# Designing an antibody Fv against a DUF1653 domain-containing protein

The surface this antibody covers, on a DUF1653 domain-containing protein from the Patescibacteria group, has two characters: a patch of strands rich in nonpolar side chains and, beside it, a short acidic loop.

Target sequence: MKSLEIGAVYRHYKGTKVKVLFEAIQSETKEHLVIYMHLEDGIIWARPKHMFLENIILDGKEIERFEKIEQEILIKPR

Starting Fv: VH: QVQLVQSGAEVKKPGASVKVSCKASGYTFLLYAIHWVRQAPGQGLEWMGYIMALFDYTKYNEKFRGKATMTSDTSASTAYMELSSLRSDDTAVYYCARLGDTVPAFLYWGQGTTVTVSS VL: DIVMTQSPSTLSASVGDRVTITCKASQDVSDKLAWYQQKPGKAPKLLISDASTLQSGVPSRFSGSGSGTEFTLTISSLQPDDFATYFCQQSGSSPRTFGQGTKLEIK

Folding the sequences together gives this model.
């Protein structure tokens, strides 16, 4: 099982970049969620952790839904 | 109800700077980006970038990097955009705008701030 | 940057007419296309997102279609309140870019 890296930048298979902010637990379902920000527009989204880390099938090939591409320091700019 | 209220019109000489404000209400300011969009007289719209007060994060359209500086004051629920080294072609209406909660388009707009740069 | 080209630049029409405004992207933007209406001295108003999703409170005579590189905004029966300038905007690639606008005038 792949590990989630808080603060890292991931690329969605459709090309969008996101920054992982937190991991949370959905209080009603107990499902683990990834909280992340789309870098293009700053919208914060939540997605089940297993879906964030899963592979998908695209054009007959198995690829990562979100591929880690670089680490960013999760320190507020001065 | 989401509202964005901008500062008033400005008239500046070339070489000066100007700081436009955008006061937000009706939502949690920290959690939503404020975008800036300009419209030159008789022209279309240009996206300039956004500031996300959470982590004080900014993203600029590269065309405006160095010209515009976006900041915010979370305690005042206010975003700012400063334009430096003004030239006549910086004359435009400047809007702040916010995307919808789940709508990837600008649902909420400020009333616009006219900046006029003339000698 | 993705160039968004609107046609026509100006459109003259009468109340009751069916009008169509076209927006062409220089590259594939999927369905990431919005339409805005702008009246003189006012901020743009969102009409349609994701190419065809009508924003709440927008009259049903407005509709959008298209994907990839070609998109249309249609007003099925033009009303007096519809005389304005219309802009498309793509969000499929950074930076977001707008069309140059289509001015819809009374004939």
């Amino acid at each position: 099982m792949k590990s989630l890296e808080i603060g890292a930048v991931y690329r969605h298979y459709k090309g969008t970049k996101v920054k992982v902010l937190f991991e949370a637990i959905q209080s009603e379902t107990k499902e683990h969620l990834v909280i992340y920000m789309h870098l293009e527009d700053g919208i914060i989204w939540a997605r089940p952790k297993h879906m964030f880390l899963e592979n998908i099938i695209l054009d007959g090939k198995e690829i990562e839904r979100f591929e880690k591409i670089e680490q960013e320091i999760l320190i507020k700019p001065r | 109800q989401v509202q964005l209220v901008q500062s008033g019109a400005e008239v500046k000489k070339p070489g000066a700077s100007v700081k436009v404000s955008c006061k937000a209400s009706g939502y949690t300011f920290l959690l939503y980006a404020i975008h800036w969009v300009r419209q030159a007289p008789g022209q279309g719209l240009e996206w300039m970038g956004y500031i996300m007060a959470l982590f004080d994060y900014t993203k600029y359209n590269e065309k405006f990097r160095g010209k515009a500086t976006m900041t915010s004051d979370t305690s005042a629920s206010t975003a700012y955009m400063e334009l430096s080294s003004l030239r006549s072609d910086d004359t435009a209406v400047y809007y702040c705008a916010r995307l919808g909660d789940t709508v990837p388009a600008f649902l909420y707009w400020g009333q616009g701030t006219t900046v006029t740069v003339s000698s | 940057d993705i160039v968004m080209t609107q046609s026509p630049s100006t459109l003259s029409a009468s109340v009751g007419d069916r009008v169509t405004i076209t927006c062409k992207a220089s590259q594939d933007v999927s369905d990431k296309l919005a339409w805005y209406q702008q009246k003189p001295g006012k901020a743009p108003k969102l009409l349609i997102s994701d190419a065809s999703t009508l924003q709440s409170g927008v009259p049903s005579r407005f509709s959008g279609s298209g994907s990839g590189t070609e998109f249309t905004l249609t007003i099925s029966s033009l009303q007096p309140d519809d005389f304005a300038t219309y802009f498309c905007q793509q969000s499929g690639s950074s930076p977001r870019t707008f069309g140059q606008g289509t001015k819809l005038e009374i004939k």

HC and LC mark the antibody's heavy and light chains, each numbered sequentially, and residues without a chain label belong to the target. All structures and outcomes here come from computation, not from experiment.

At the start, HC His35 and HC Tyr50 hydrogen-bond to the backbone in and around the acidic loop, and LC Arg96 forms a salt bridge with Asp41. HC Met52, HC Phe55, HC Tyr57 and HC Leu99 lie against the strands. Each variant is made from the best design so far, called the template, and compared with it.

1. What does a methyl group do in CDR-L3, with LC G92A? The mutation is predicted to be neutral. Neither glycine nor alanine keeps a steady contact with the target here, so the added carbon appears to have nothing to act on. The starting design remains the template.

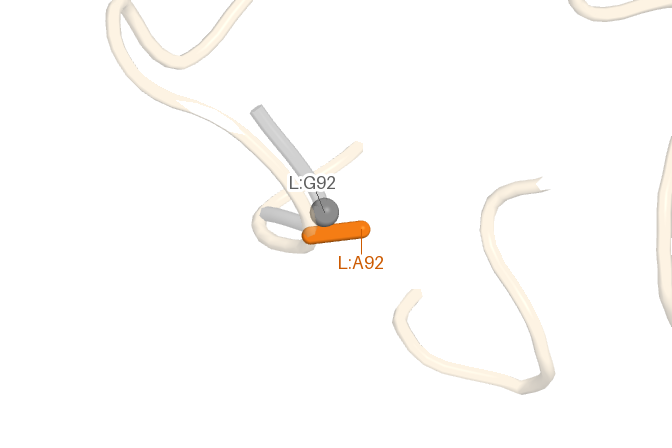
LC G92A, with the old residue gray and the new one orange; target residues, blue in these close-ups, are too distant to appear here. Here and below, any dashes link polar atoms that lie close in one sampled model; only those that persist from model to model count as bonds in the text.

2. Can asparagine stand in for tyrosine in CDR-H2, as HC Y50N? This is predicted to be deleterious. The tyrosine lies along Leu39, Glu40, Asp41 and Gly42 and hydrogen-bonds to the backbone of Leu39 and Gly42. The variant cannot be placed reliably on the target. Asparagine can also form hydrogen bonds, but it probably lacks the reach and the broad packing face. Tyrosine stays.

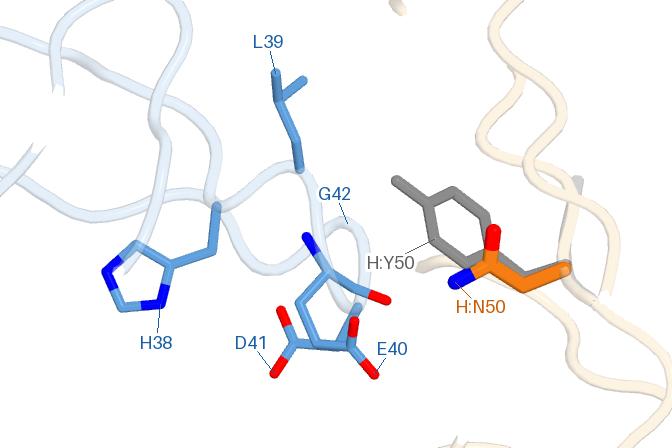
HC Y50N laid onto the template's pose, beside target residues His38 through Gly42.

3. What about a larger nonpolar side chain in CDR-H3, HC A105L? It is predicted to be beneficial, and it enters the template. Neither residue touches the target consistently, so the contacts do not explain the gain. Leucine might help shape the antibody's own loop, but that is conjecture.

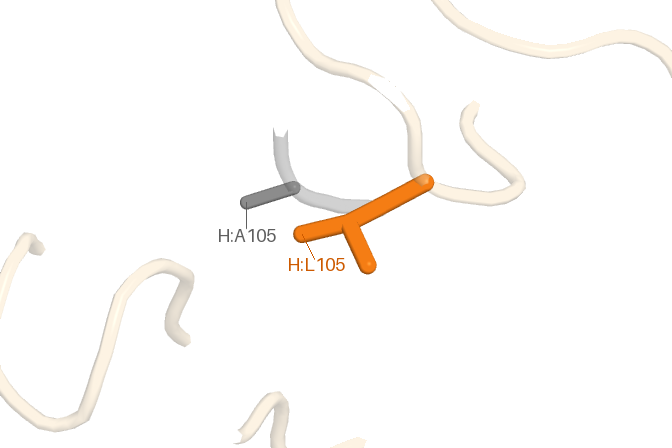
HC A105L, with no target residue near enough to draw.

4. How does CDR-H2 respond to HC M52E/L54F/Y57I? The predicted effect is strongly deleterious, and the set is dropped. In the template, HC Met52 rests on Met37 and Ile44, HC Leu54 grazes Ile44, and HC Tyr57 covers Met37, Leu39 and Ile73. No dependable arrangement emerges for the variant. Burying a glutamate against nonpolar residues is plausibly costly, though the three mutations cannot be judged separately.

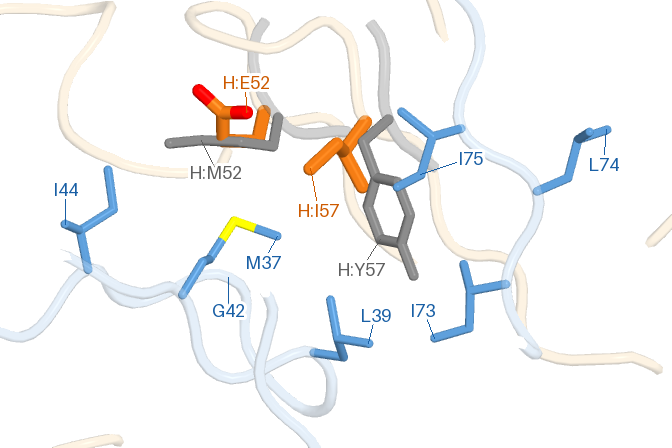
HC M52E/Y57I, with target residues including Met37, Leu39, Ile44 and Ile73.

5. Suppose the residues facing the acidic loop change together, as HC H35Y/Y50H/K59R: what follows? The combination is predicted to be strongly deleterious. In the template, HC His35 hydrogen-bonds to the backbone of Asp41, HC Tyr50 to that of Leu39, and HC Lys59 leans on Glu40. The variant's placement is too uncertain to interpret. Backbone hydrogen bonds demand precise geometry, which even related side chains may miss. The template stands.

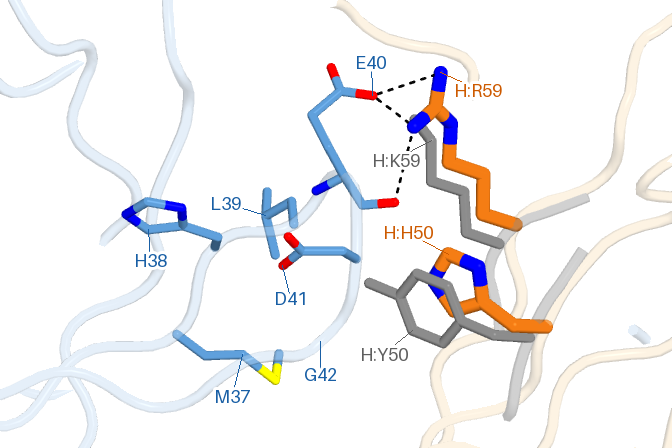
HC Y50H/K59R beside target residues Met37 through Gly42.

6. What happens when HC F55A removes an aromatic ring from CDR-H2? The change is predicted to be strongly beneficial. Phenylalanine sits against Leu21, whereas alanine meets Met37 and its backbone forms a hydrogen bond with Lys19. A reasonable inference is that the bulky ring keeps the loop from settling against the strands. The template now carries HC F55A/A105L.

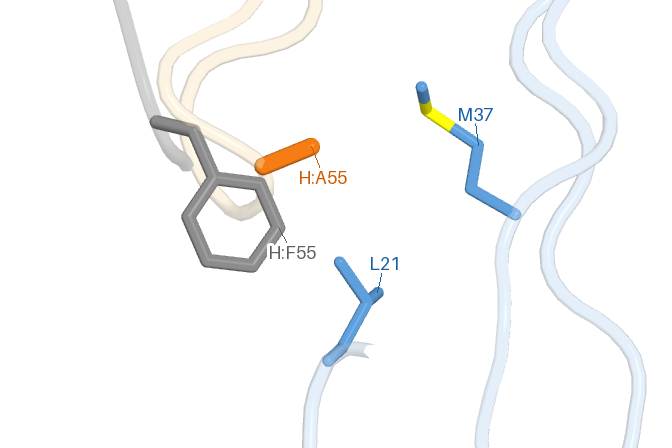
HC F55A with target Leu21 and Met37.

7. Does it matter if HC L31V shortens a side chain in CDR-H1? The prediction is neutral. Leucine and valine both only brush Ile44, which suggests a peripheral position where either nonpolar shape will do. The template keeps leucine.

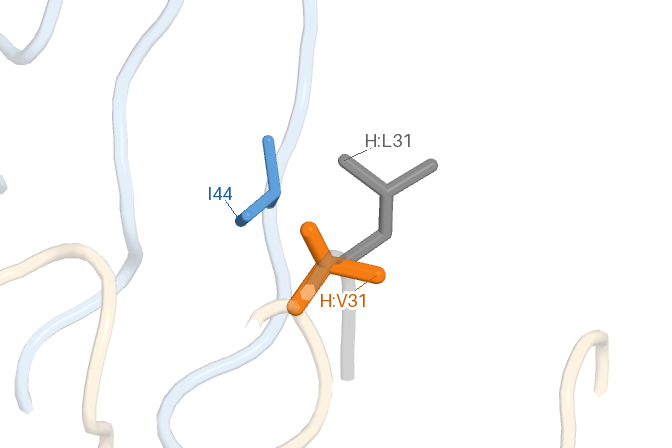
HC L31V near target Ile44.

8. What comes of altering both third CDRs, with HC P104F/L107A and LC S93A? Together they are predicted to be neutral. HC Pro104 only skims Asp41 and Ile43, while phenylalanine packs against Ile43 and Trp45. HC position 107 has no lasting contact either way. LC Ala93 gains a faint touch on Glu40, and LC Ser94 now rests against that residue. Added contacts evidently need not improve a design, perhaps because gains and costs cancel. None of these mutations is kept from this variant.

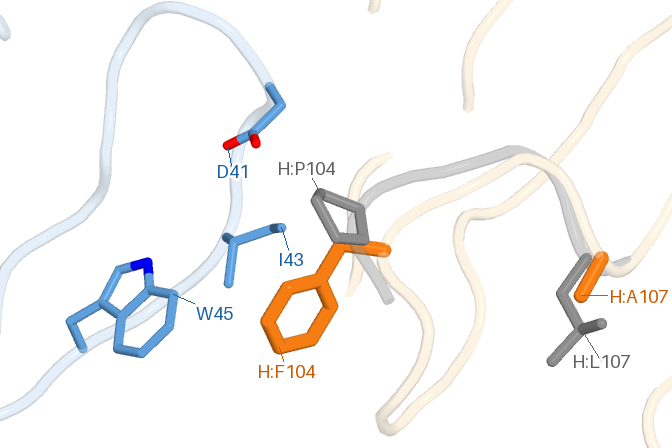
HC P104F/L107A with target Asp41, Ile43 and Trp45.

9. And if each heavy-chain CDR takes a mutation, in HC L31D/L54A/P104A? This variant is predicted to be strongly deleterious and is set aside. In the current template HC Leu54 lies against Leu21, while HC Leu31 and HC Pro104 make glancing contacts. The variant yields no trustworthy complex. Losing nonpolar surface while adding a charge near Ile44 may be responsible, but no single mutation can be blamed.

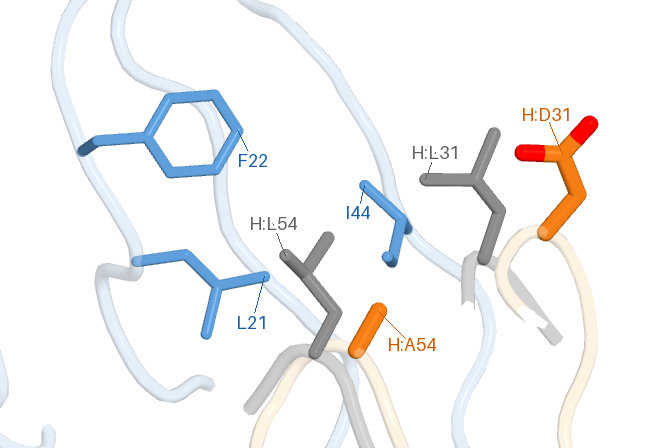
HC L31D/L54A with target Leu21, Phe22 and Ile44.

10. How does LC G92A fare now that the heavy chain has changed? Once again it is predicted to be neutral. The position still makes no stable contact with the target as either residue, and glycine remains.

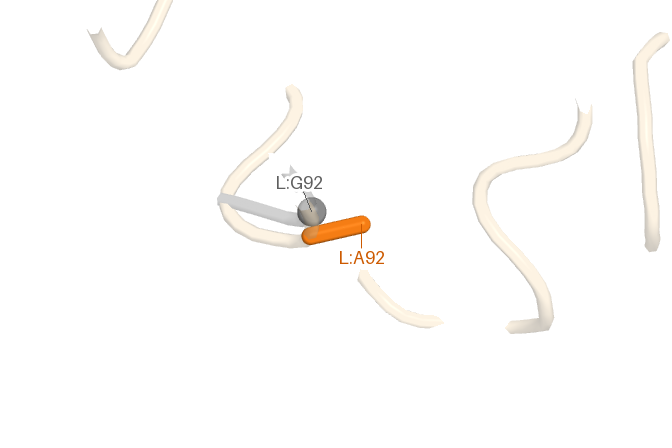
LC G92A, with no target residue within drawing distance.

11. What is the effect of HC Y32H/M52L/P104F? The trio is predicted to be beneficial, and all three join the template. HC Leu52 keeps methionine's contacts with Met37 and Ile44 and adds Gly42, while HC Phe104 lies against Ile43 and Trp45. HC position 32 has no steady contact before or after. Elsewhere, HC Tyr50 gains Met37, and HC Ala55 loses its hydrogen bond to Lys19. Fuller coverage of the nonpolar strands is a likely reason, but the credit cannot be divided, especially as HC P104F also appears in a neutral variant.

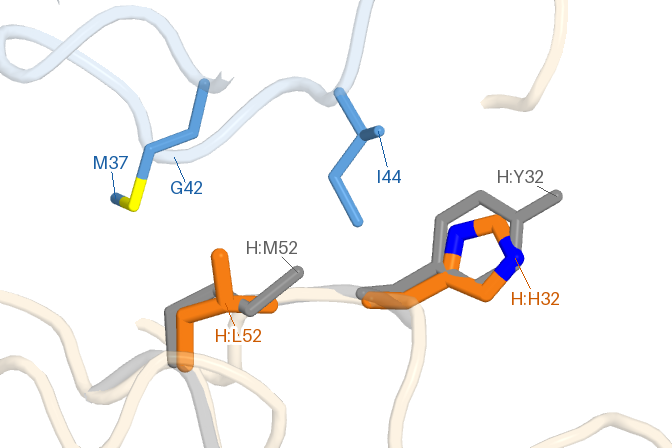
HC Y32H/M52L with target Met37, Gly42 and Ile44.

12. What if leucine replaces a CDR-H2 tyrosine, in HC Y57L? A deleterious effect is predicted. Leucine keeps Met37 but exchanges Leu39 for Leu74. HC Asp56 gains a salt bridge with Lys76 and HC Thr58 meets Pro77, while HC Tyr50 loses its hydrogen bond to the Gly42 backbone. New contacts with the target's C-terminal tail apparently do not repay losses around the acidic loop. Tyrosine is retained.

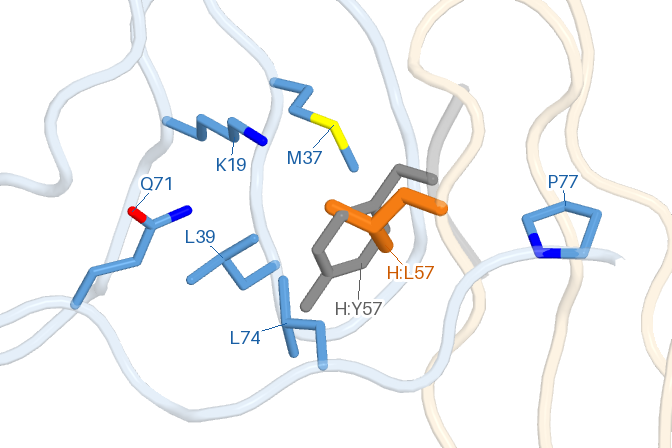
HC Y57L with target residues including Met37, Leu39, Leu74 and Pro77.

13. How does the interface take a negative charge, with HC Y50E? The mutation is predicted to be strongly deleterious. Tyrosine here contacts Met37, Leu39, Asp41 and Gly42 and hydrogen-bonds to the target's backbone; with glutamate, the complex cannot be modelled with confidence. A carboxylate offers neither a ring nor a hydrogen-bond donor, and nearby Glu40 and Asp41 probably repel it. The template is unchanged.

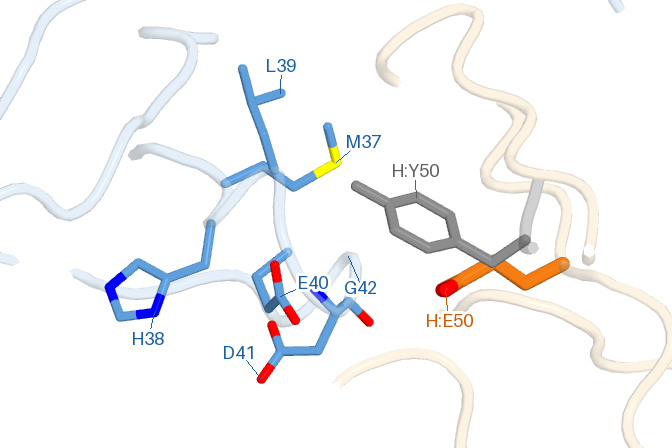
HC Y50E beside target residues Met37 through Gly42.

14. Does the position of a branch matter, as in HC L52I? The swap is predicted to be deleterious. Isoleucine still reaches Met37 and Ile44 but loses Gly42, and HC Tyr50 loses Met37. Branching next to the backbone seems to fit this spot less well. The hydrogen bond from HC Ala55 to Lys19 returns without rescuing the variant, suggesting that it is not decisive. Leucine stays.

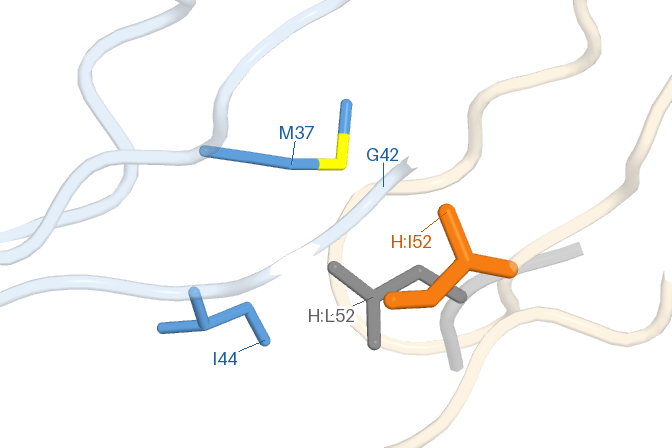
HC L52I with target Met37, Gly42 and Ile44.

15. What happens when HC A55G removes a side chain altogether? This is predicted to be deleterious, so alanine is kept. Alanine rests on Met37, whereas glycine merely grazes Ile75. HC Tyr50 trades Met37 for Glu40, and HC Leu52 loses Gly42. Taken with the phenylalanine result, this suggests that a methyl group is enough to pack without crowding, while glycine may leave the loop too flexible.

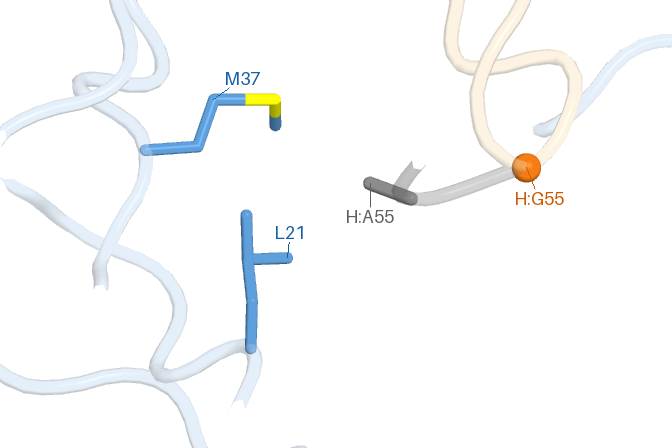
HC A55G with target Leu21 and Met37.

The best design overall is variant 11, which carries HC Y32H/M52L/F55A/P104F/A105L and an unchanged light chain. It is predicted to be far better than the starting Fv, with moderate confidence in the modelled interface.

Final Fv: VH: QVQLVQSGAEVKKPGASVKVSCKASGYTFLLHAIHWVRQAPGQGLEWMGYILALADYTKYNEKFRGKATMTSDTSASTAYMELSSLRSDDTAVYYCARLGDTVFLFLYWGQGTTVTVSS VL: DIVMTQSPSTLSASVGDRVTITCKASQDVSDKLAWYQQKPGKAPKLLISDASTLQSGVPSRFSGSGSGTEFTLTISSLQPDDFATYFCQQSGSSPRTFGQGTKLEIK

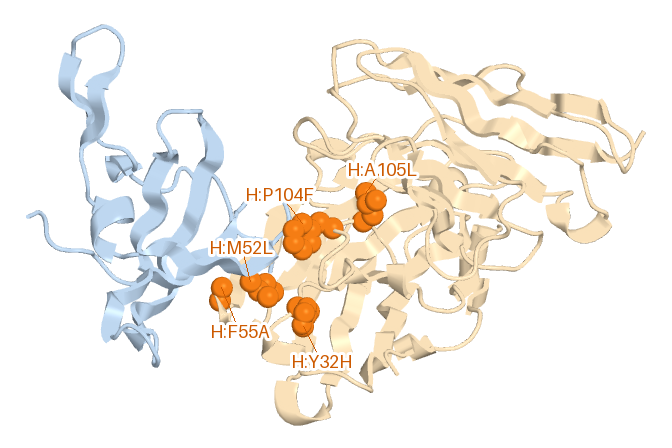
The whole final complex, with the target pale blue, the antibody pale orange and the side chains that differ from the start as orange spheres.

So what does this target want from a binder? At the acidic loop, the predictions favor hydrogen-bond donors and positive charge. HC Tyr50 has the clearest support, combining a packing ring with hydrogen bonds to the backbone of Leu39 and Gly42. HC His35 bonds to the Asp41 backbone, HC Lys59 lies against Glu40, and LC Arg96 forms salt bridges with both acids, although none of these three is tested alone.

Over the strands, the predictions favor nonpolar side chains of well-matched shape: leucine at HC 52, a small alanine at HC 55 and tyrosine's ring at HC 57, all gathered around Met37. HC Leu99 and HC Phe104 cover Ile43, with the phenylalanine extending to Trp45, though its own contribution is unresolved. Leucine is also favored at HC 105, without steady target contact.

The predictions argue against a short polar or acidic residue at HC 50, isoleucine at HC 52, phenylalanine or glycine at HC 55, and leucine at HC 57. More tentatively, since the evidence comes from combined mutations, they discourage placing acidic side chains against the nonpolar strands.